# Exploring a minibinder for the phosphatase SixA

The target is phosphohistidine phosphatase SixA from Planctomycetota.

Target sequence: MQIWLVRHAVAVEPEEFDGSDAERPLTEKGIRRFKEFAEWLADETDGPDAILSSPLVRAVQTAELLSKAFGHKKKEVRQESSLGPGCTAHAILEAAASLKVERVAVVGHQPDLAINTSALLGGGEVVFDKGCVAAIELPRLAVGSGRLLWFVGPKLRGG

Starting binder: KYTVMVIVIKKGGEYYVAATDLKTGKIIKESKLSPNYSNPDKYKFKLYSNVDEEELEKIIEKYL

This is the structural model for those sequences.
Amino acid sequence: MQIWLVRHAVAVEPEEFDGSDAERPLTEKGIRRFKEFAEWLADETDGPDAILSSPLVRAVQTAELLSKAFGHKKKEVRQESSLGPGCTAHAILEAAASLKVERVAVVGHQPDLAINTSALLGGGEVVFDKGCVAAIELPRLAVGSGRLLWFVGPKLRGG
Amino acid sequence: KYTVMVIVIKKGGEYYVAATDLKTGKIIKESKLSPNYSNPDKYKFKLYSNVDEEELEKIIEKYL
Repeated sequence: MQIWLVRHAVAVEPEEFDGSDAERPLTEKGIRRFKEFAEWLADETDGPDAILSSPLVRAVQTAELLSKAFGHKKKEVRQESSLGPGCTAHAILEAAASLKVERVAVVGHQPDLAINTSALLGGGEVVFDKGCVAAIELPRLAVGSGRLLWFVGPKLRGG
Repeated sequence: KYTVMVIVIKKGGEYYVAATDLKTGKIIKESKLSPNYSNPDKYKFKLYSNVDEEELEKIIEKYL
């Protein structure tokens, strides 16, 4: 099974948002840059069979941009409360296992994504900037069994 | 022709340089690194577009 771990795109800063943290949205620039990156990713990859997301607005918006870029290959974005802040590697593995598909994208948050990527790979460090995607191959859905396939992001897509 | 991610990976307690096809997520080339190779603080990777197998061989040789 292949799992894509996705950090949500650039969101409005907490001090500039008058509302709950869960509702803090992507910036207009964040939307534009991630949309361009997602379109590039759709041109370069076969894409995910399913997209799961943290229920936080900024993660859902990111997942929807990803889903739109892959349009003809996708089902509706699914929100999972277990994928919100504090998400564990076990929550990711359980959500992926329940779908019985070959490739799943999971949109979430730092620092969870870096921690969980390292846990799935059995060590190492991945620096997750906003909008970055890590693709991991898991021959078995178990911590430490993973192999990093690629890591890309909006800044790495120079053209 | 490929768009590939070249990455240093850990496999069975040893380090390898691998080229992964972005389209499929399949590893198309892999070579074992020297026993002297130190564990990196971060994963090291680089994206190459529009490369053929001969170009990829030359890229991989730089790690050996």

The structures and binding effects described here, however plausible, are predictions rather than measurements.

## 1. What happens with phenylalanine in place of Lys11, tyrosine in place of Lys23 and isoleucine in place of Glu30?

Predicted affinity falls sharply, so the starting binder remains the template, the design we build on. Its loop residue Lys23 forms a salt bridge with target Asp46, and Glu30 forms another with target Arg147, near Lys11. The mutant has no reliable placement, perhaps because both charge pairs are gone.

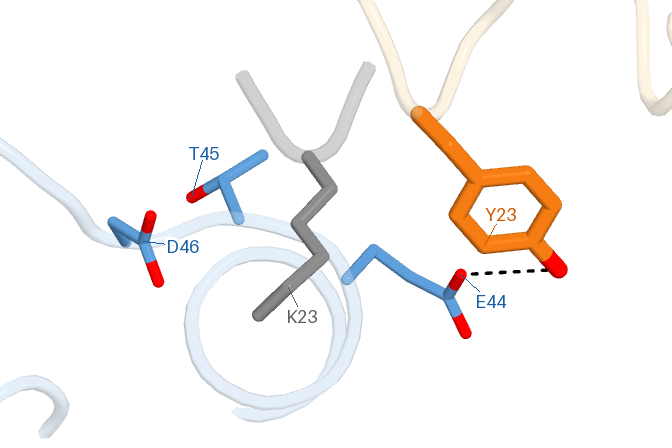
Tyrosine (orange) in place of Lys23 (gray), with target Glu44, Thr45 and Asp46 (blue). Dashes in these pictures mark polar contacts in a single prediction; only those that persist from model to model count as bonds in the text.

## 2. What about tyrosine in place of Leu22 and glutamate in place of Thr24?

This is a much poorer predicted binder. In the template's loop, Leu22 rests against target Trp150, while Thr24's backbone hydrogen-bonds to target Arg103. The new contacts are uncertain, but added bulk or charge may unsettle the loop.

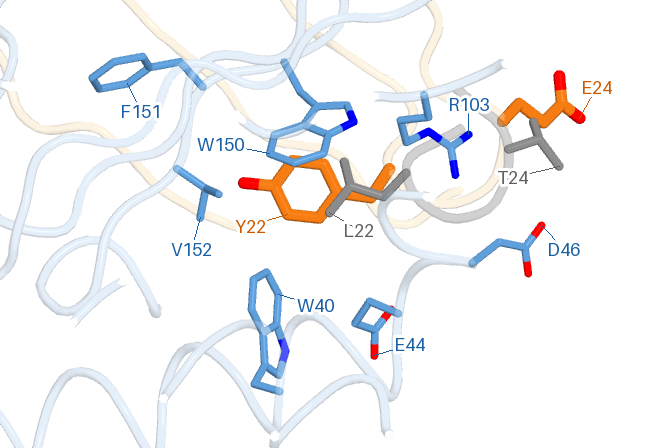
Tyrosine and glutamate in place of Leu22 and Thr24, with target Arg103 and Trp150.

## 3. How do arginine in place of Ala18 and tyrosine in place of Phe45 fare?

The modelled interaction gets stronger, and this becomes the template. On the binder's second strand, Ala18 only grazes target Arg147, whereas arginine lies against it and hydrogen-bonds to target Leu148's backbone. That reach may outweigh the neighbouring positive charges and the loss of binder Glu30's salt bridge. Tyr45, on the fourth strand, retains contact with target Phe151. Either mutation could contribute.

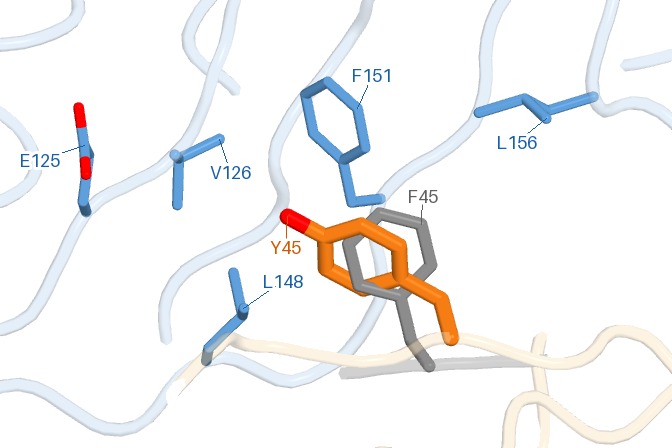
Tyrosine in place of Phe45, with target Leu148, Phe151 and Leu156.

## 4. What follows from phenylalanine in place of Met5 and alanine in place of Arg18?

Predicted affinity falls. On the first strand, Phe5 extends methionine's contact with target Trp150 to Leu149 and Phe151. However, alanine gives up the hydrogen bond to target Leu148, and binder Ile7 and Tyr43 lose their packing there too. The larger ring apparently cannot compensate.

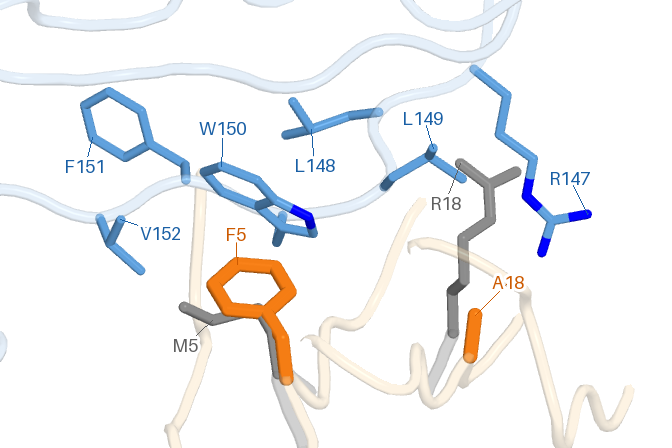
Phenylalanine and alanine in place of Met5 and Arg18, with target Arg147 through Val152.

## 5. How about histidine in place of Thr3, valine in place of Leu22 and tyrosine in place of Ile27?

The design is far inferior by the score. All three original loop residues engage the target: Thr3 hydrogen-bonds to Glu44, Leu22 nestles among Trp40, Thr45 and Trp150, and Ile27 meets Arg147 and Leu149. No dependable complex emerges to show which change matters.

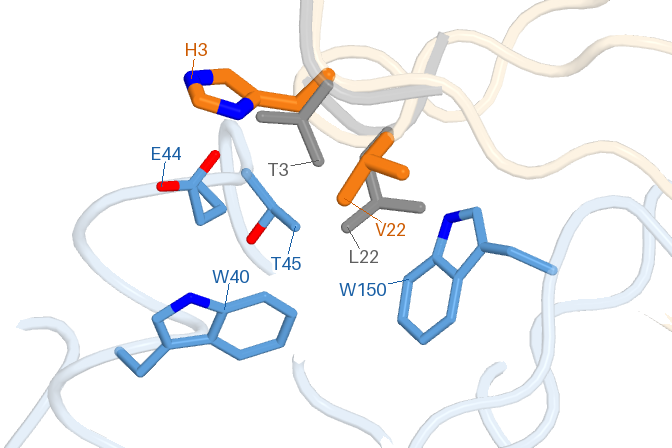
Valine and histidine in place of Leu22 and Thr3, overlaid on the template's pose, with target Trp40, Glu44 and Trp150.

## 6. What comes of phenylalanine in place of Ile9, lysine in place of Ser49 and phenylalanine in place of Tyr63?

Predicted affinity rises, and all three mutations carry forward. Unlike serine, the loop's Lys49 reaches target Trp40, and lysine's long, positively tipped chain generally suits an aromatic face. Strand position 9 and helix position 63 make no lasting target contact before or after, though they could act indirectly.

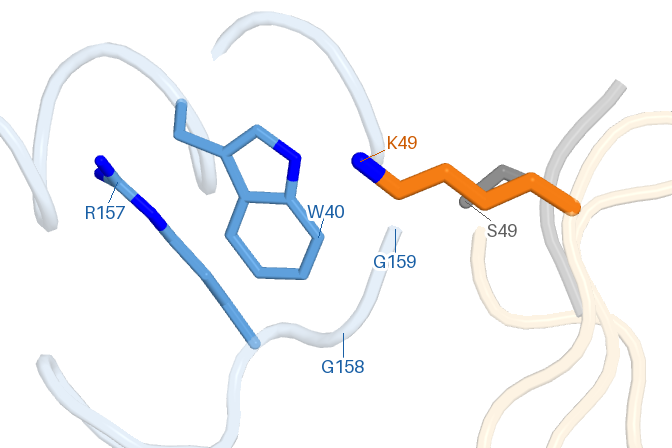
Lysine in place of Ser49, with target Trp40 and Arg157.

## 7. What if we put valine in place of Ile7, glycine in place of Lys23 and threonine in place of Tyr45?

The modelled interaction gets much weaker. Each mutation shrinks a side chain that touches the target: Ile7 at Leu148 and Leu149, Lys23 at Asp46, and Tyr45 at Phe151. The binder's position becomes uncertain, plausibly through lost packing, a missing salt bridge and a floppier loop.

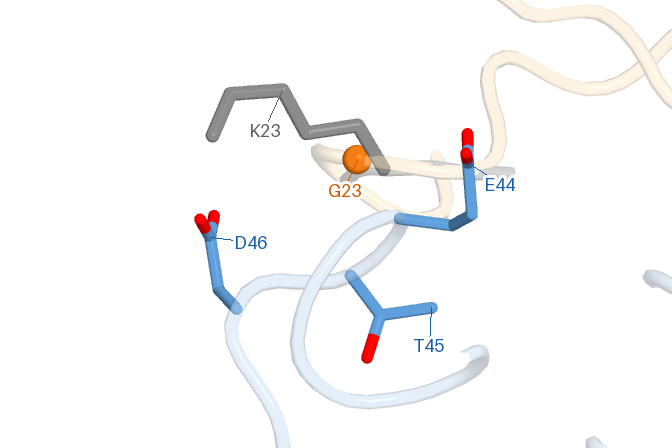
Glycine in place of Lys23, with target Glu44, Thr45 and Asp46.

## 8. What about glutamine in place of Thr24, arginine in place of Ile27 and arginine in place of Lys42?

Predicted affinity drops steeply. In the template's loops, Thr24 bonds through its backbone to target Gln2 and Arg103, Ile27 covers target Arg147 and Leu149, and Lys42 touches target Glu125. Arg27 might be repelled by target Arg147, but no trustworthy arrangement is available to check.

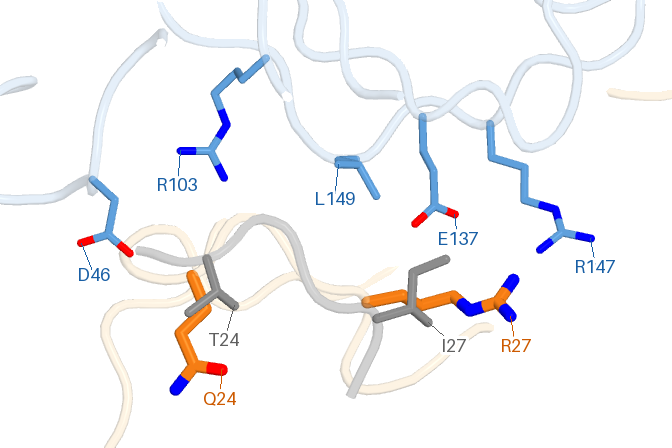
Arginine and glutamine in place of Ile27 and Thr24, with target Arg103, Arg147 and Leu149.

## 9. How do tyrosine in place of Thr24, leucine in place of Tyr43 and isoleucine in place of Tyr45 compare?

They make a poorer predicted binder. Tyr24 keeps the backbone bonds and adds contact with target Asp46. On the fourth strand, however, Leu43 loses tyrosine's packing and hydrogen bonds around target Leu121, Gly124 and Glu125, while Ile45 merely brushes target Phe151. This surface seems to need the reach of aromatic rings.

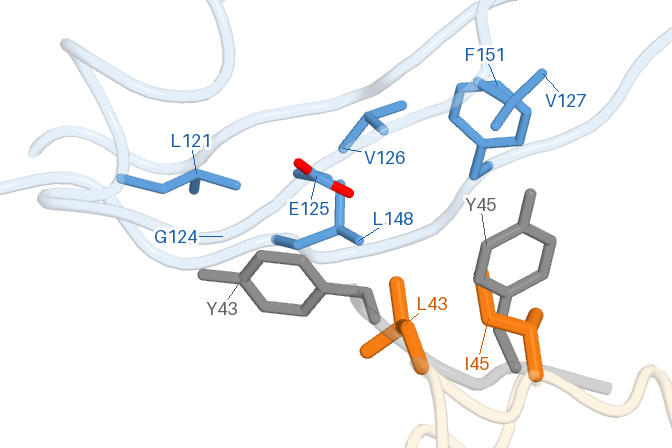
Leucine and isoleucine in place of Tyr43 and Tyr45, with target Leu121, Leu148 and Phe151.

## 10. What happens with valine in place of Ile27, tryptophan in place of Tyr45 and tyrosine in place of Leu47?

By the score, this design is much inferior. Val27 no longer reaches target Leu149. Trp45 keeps target Phe151 and adds Leu156, and Tyr47 stays on target Trp40, but binder Met5 and Lys49 lose their respective contacts with target Phe151 and Trp40. The bigger rings may displace their neighbours.

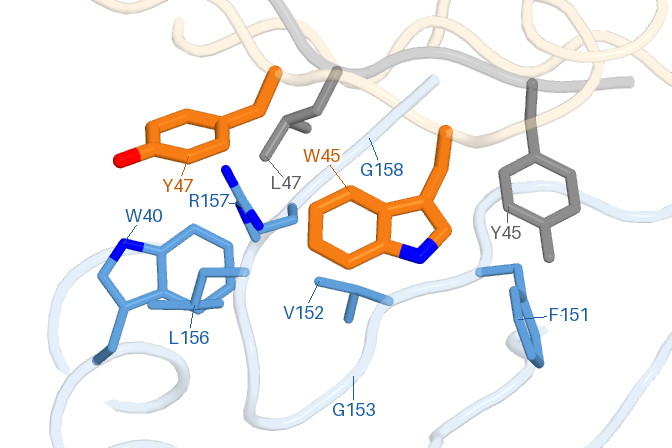
Tryptophan and tyrosine in place of Tyr45 and Leu47, with target Trp40, Phe151 and Leu156.

## 11. And phenylalanine in place of Ile7, lysine in place of Thr20 and asparagine in place of Lys42?

The modelled interaction weakens greatly. Binder strand residues Ile7 and Thr20 both sit against target Leu149, with Thr20 hydrogen-bonding to its backbone. Larger side chains may not fit there, although the mutant cannot be placed well enough to tell.

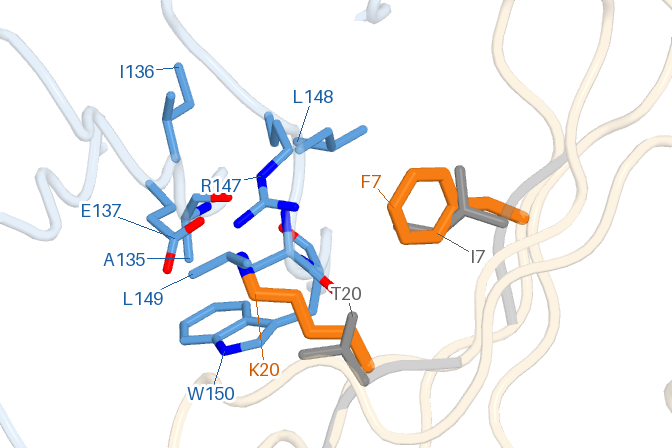
Phenylalanine and lysine in place of Ile7 and Thr20, overlaid on the template's pose, with target Leu148 and Leu149.

## 12. What do asparagine in place of Lys42 and serine in place of Asn50 do?

Predicted affinity is essentially unchanged, and the template stays. Asn42 only skims target Glu125, loop position 50 still has no persistent contact, and binder Lys49 leaves target Trp40. Both lysine contacts look dispensable, which points to positions 7 or 20 for the previous design's decline.

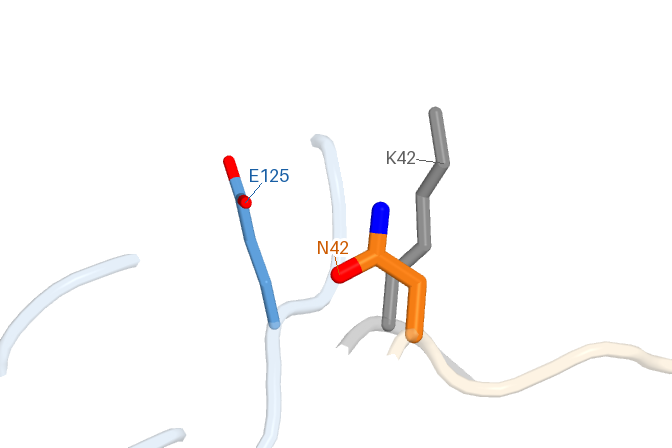
Asparagine in place of Lys42, with target Glu125.

## 13. How about alanine in place of Arg18, leucine in place of Lys42 and phenylalanine in place of Tyr45?

The result is a far poorer predicted binder. Leu42 and Phe45 maintain contact with target Glu125 and Phe151, but Ala18 cannot bond to target Leu148, and binder Leu22 slips from target Trp40 and Thr45. Binder Glu30 regains its salt bridge, apparently to little benefit. As in design 4, Arg18 looks valuable, though neither design isolates it.

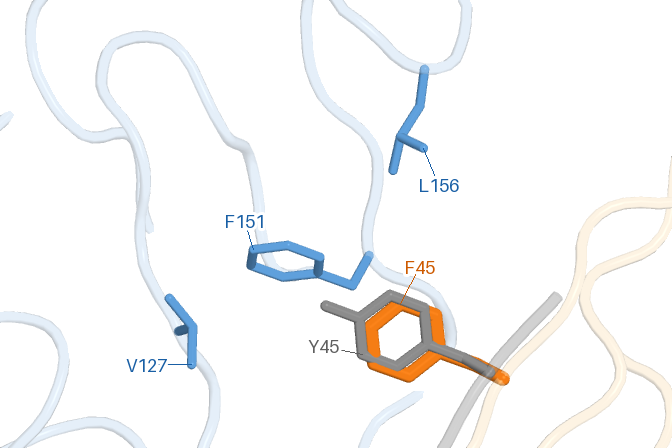
Phenylalanine in place of Tyr45, with target Val127, Phe151 and Leu156.

## 14. What follows from glutamate in place of Arg18 and isoleucine in place of Leu22?

Predicted affinity plunges, and no clear binding arrangement emerges. Glutamate complements target Arg147 in charge, but may be unable to reproduce arginine's packing and its bond to the target backbone. Isoleucine branches earlier than leucine and could fit awkwardly against target Trp40 and Trp150.

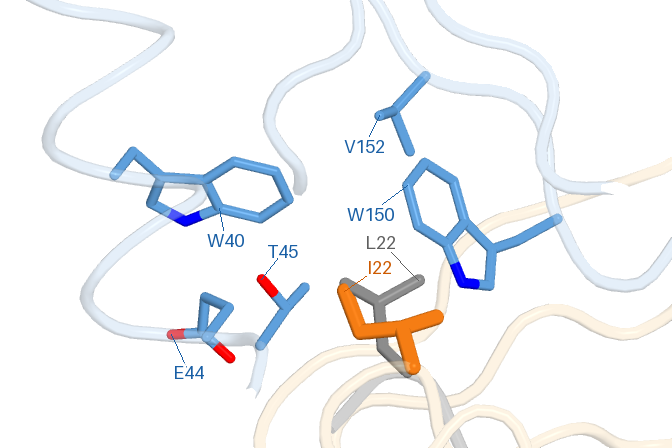
Isoleucine in place of Leu22, with target Trp40, Thr45 and Trp150.

## 15. What if we put glutamine in place of Met5 and proline in place of Val8?

The modelled interaction gets far weaker, leaving the new contacts unknown. Glutamine is more polar than the methionine lying against target Trp150 and Phe151. Val8 has no regular target partner, but proline lacks a backbone hydrogen-bond donor and may disrupt the first strand.

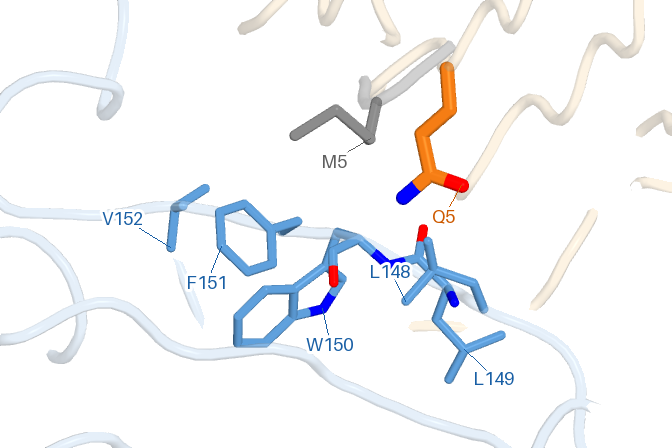
Glutamine in place of Met5, overlaid on the template's pose, with target Trp150 and Phe151.

## 16. How do glycine in place of Ser31, glycine in place of Leu47 and leucine in place of Asn50 fare?

The score puts this design far below the template. Of the original residues, only Leu47 consistently touches the target, at Trp40. Removing that side chain and putting flexible glycines into two strands could explain why the binder finds no convincing position.

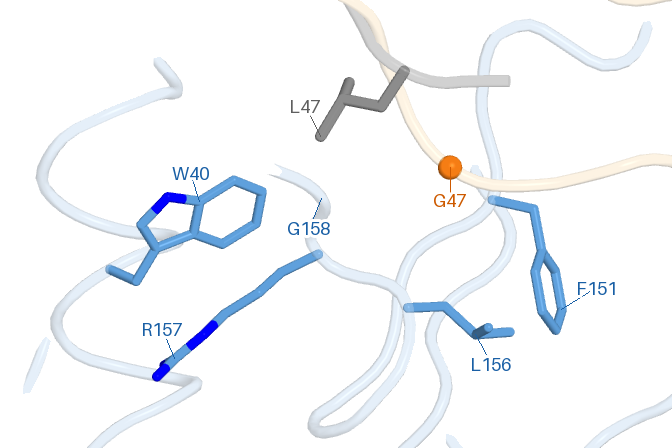
Glycine in place of Leu47, overlaid on the template's pose, with target Trp40 and Phe151.

## 17. What about phenylalanine in place of Leu47 and asparagine in place of Lys49?

Predicted affinity falls a long way. Both original residues lean on target Trp40, and the mutant's contacts are unresolved. Since design 12 tolerates losing Lys49's contact, the ring at position 47 is the likelier cause.

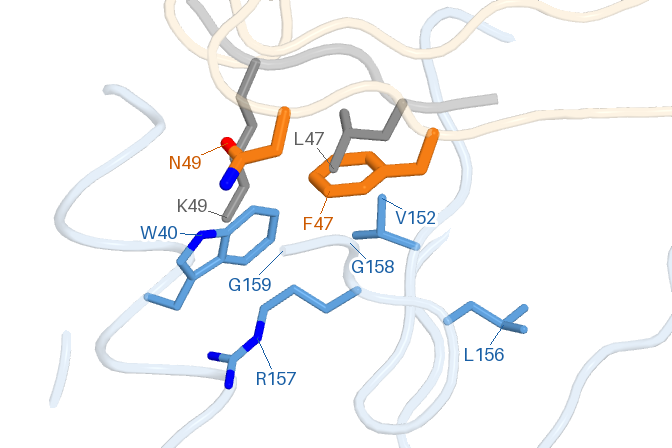
Phenylalanine and asparagine in place of Leu47 and Lys49, with target Trp40 and Arg157.

## 18. What comes of lysine in place of Tyr2, asparagine in place of Lys42 and phenylalanine in place of Tyr48?

This is a better predicted binder and becomes the template. Loop position 2 and strand position 48 make no sustained target contact either way, and Asn42 trades packing on target Glu125 for glancing contact with it and Gly124. Binder Leu22 gains target Glu44, while Lys49 leaves target Trp40. These shifts do not clearly explain the gain.

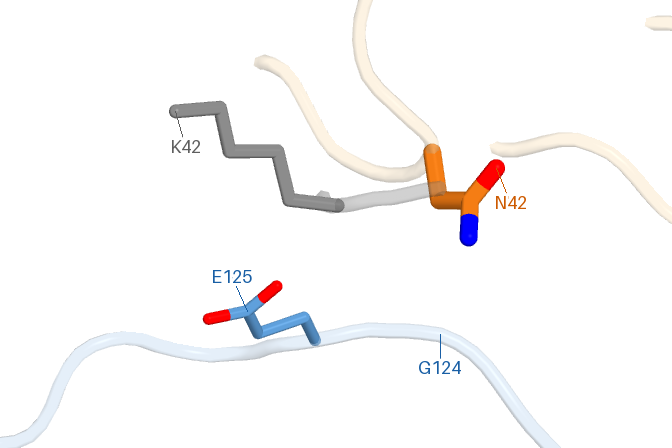
Asparagine in place of Lys42, with target Gly124 and Glu125.

## What SixA wants from a binder

Design 18 is the best overall, with predicted affinity far above the start. It combines the mutations of designs 3, 6 and 18.

Final binder: KKTVMVIVFKKGGEYYVRATDLKTGKIIKESKLSPNYSNPDNYKYKLFKNVDEEELEKIIEKFL

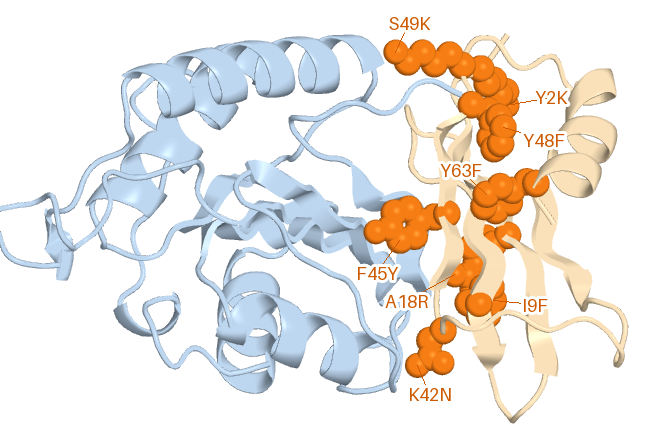
The final complex, with the target pale blue, the binder pale orange and side chains that differ from the start as orange spheres.

The predictions favor closely fitted hydrophobic contact with target Trp40 and the strand from Arg147 to Phe151, supplied by binder Met5, Ile7, Leu22, Ile27 and Leu47. They also favor aromatic rings at binder positions 43 and 45, both tyrosine here.

Polar anchors complete the modelled interface: long Arg18 and compact Thr20 hydrogen-bond to that target strand's backbone, Thr3 bonds to target Glu44, and Lys23 pairs with target Asp46. Binder position 42 can do without its charge.

Because mutations come in groups, individual preferences remain inferences. Still, the predictions argue against removing these anchors, resizing the fitted hydrophobic side chains, or putting proline or glycine into the binder's strands.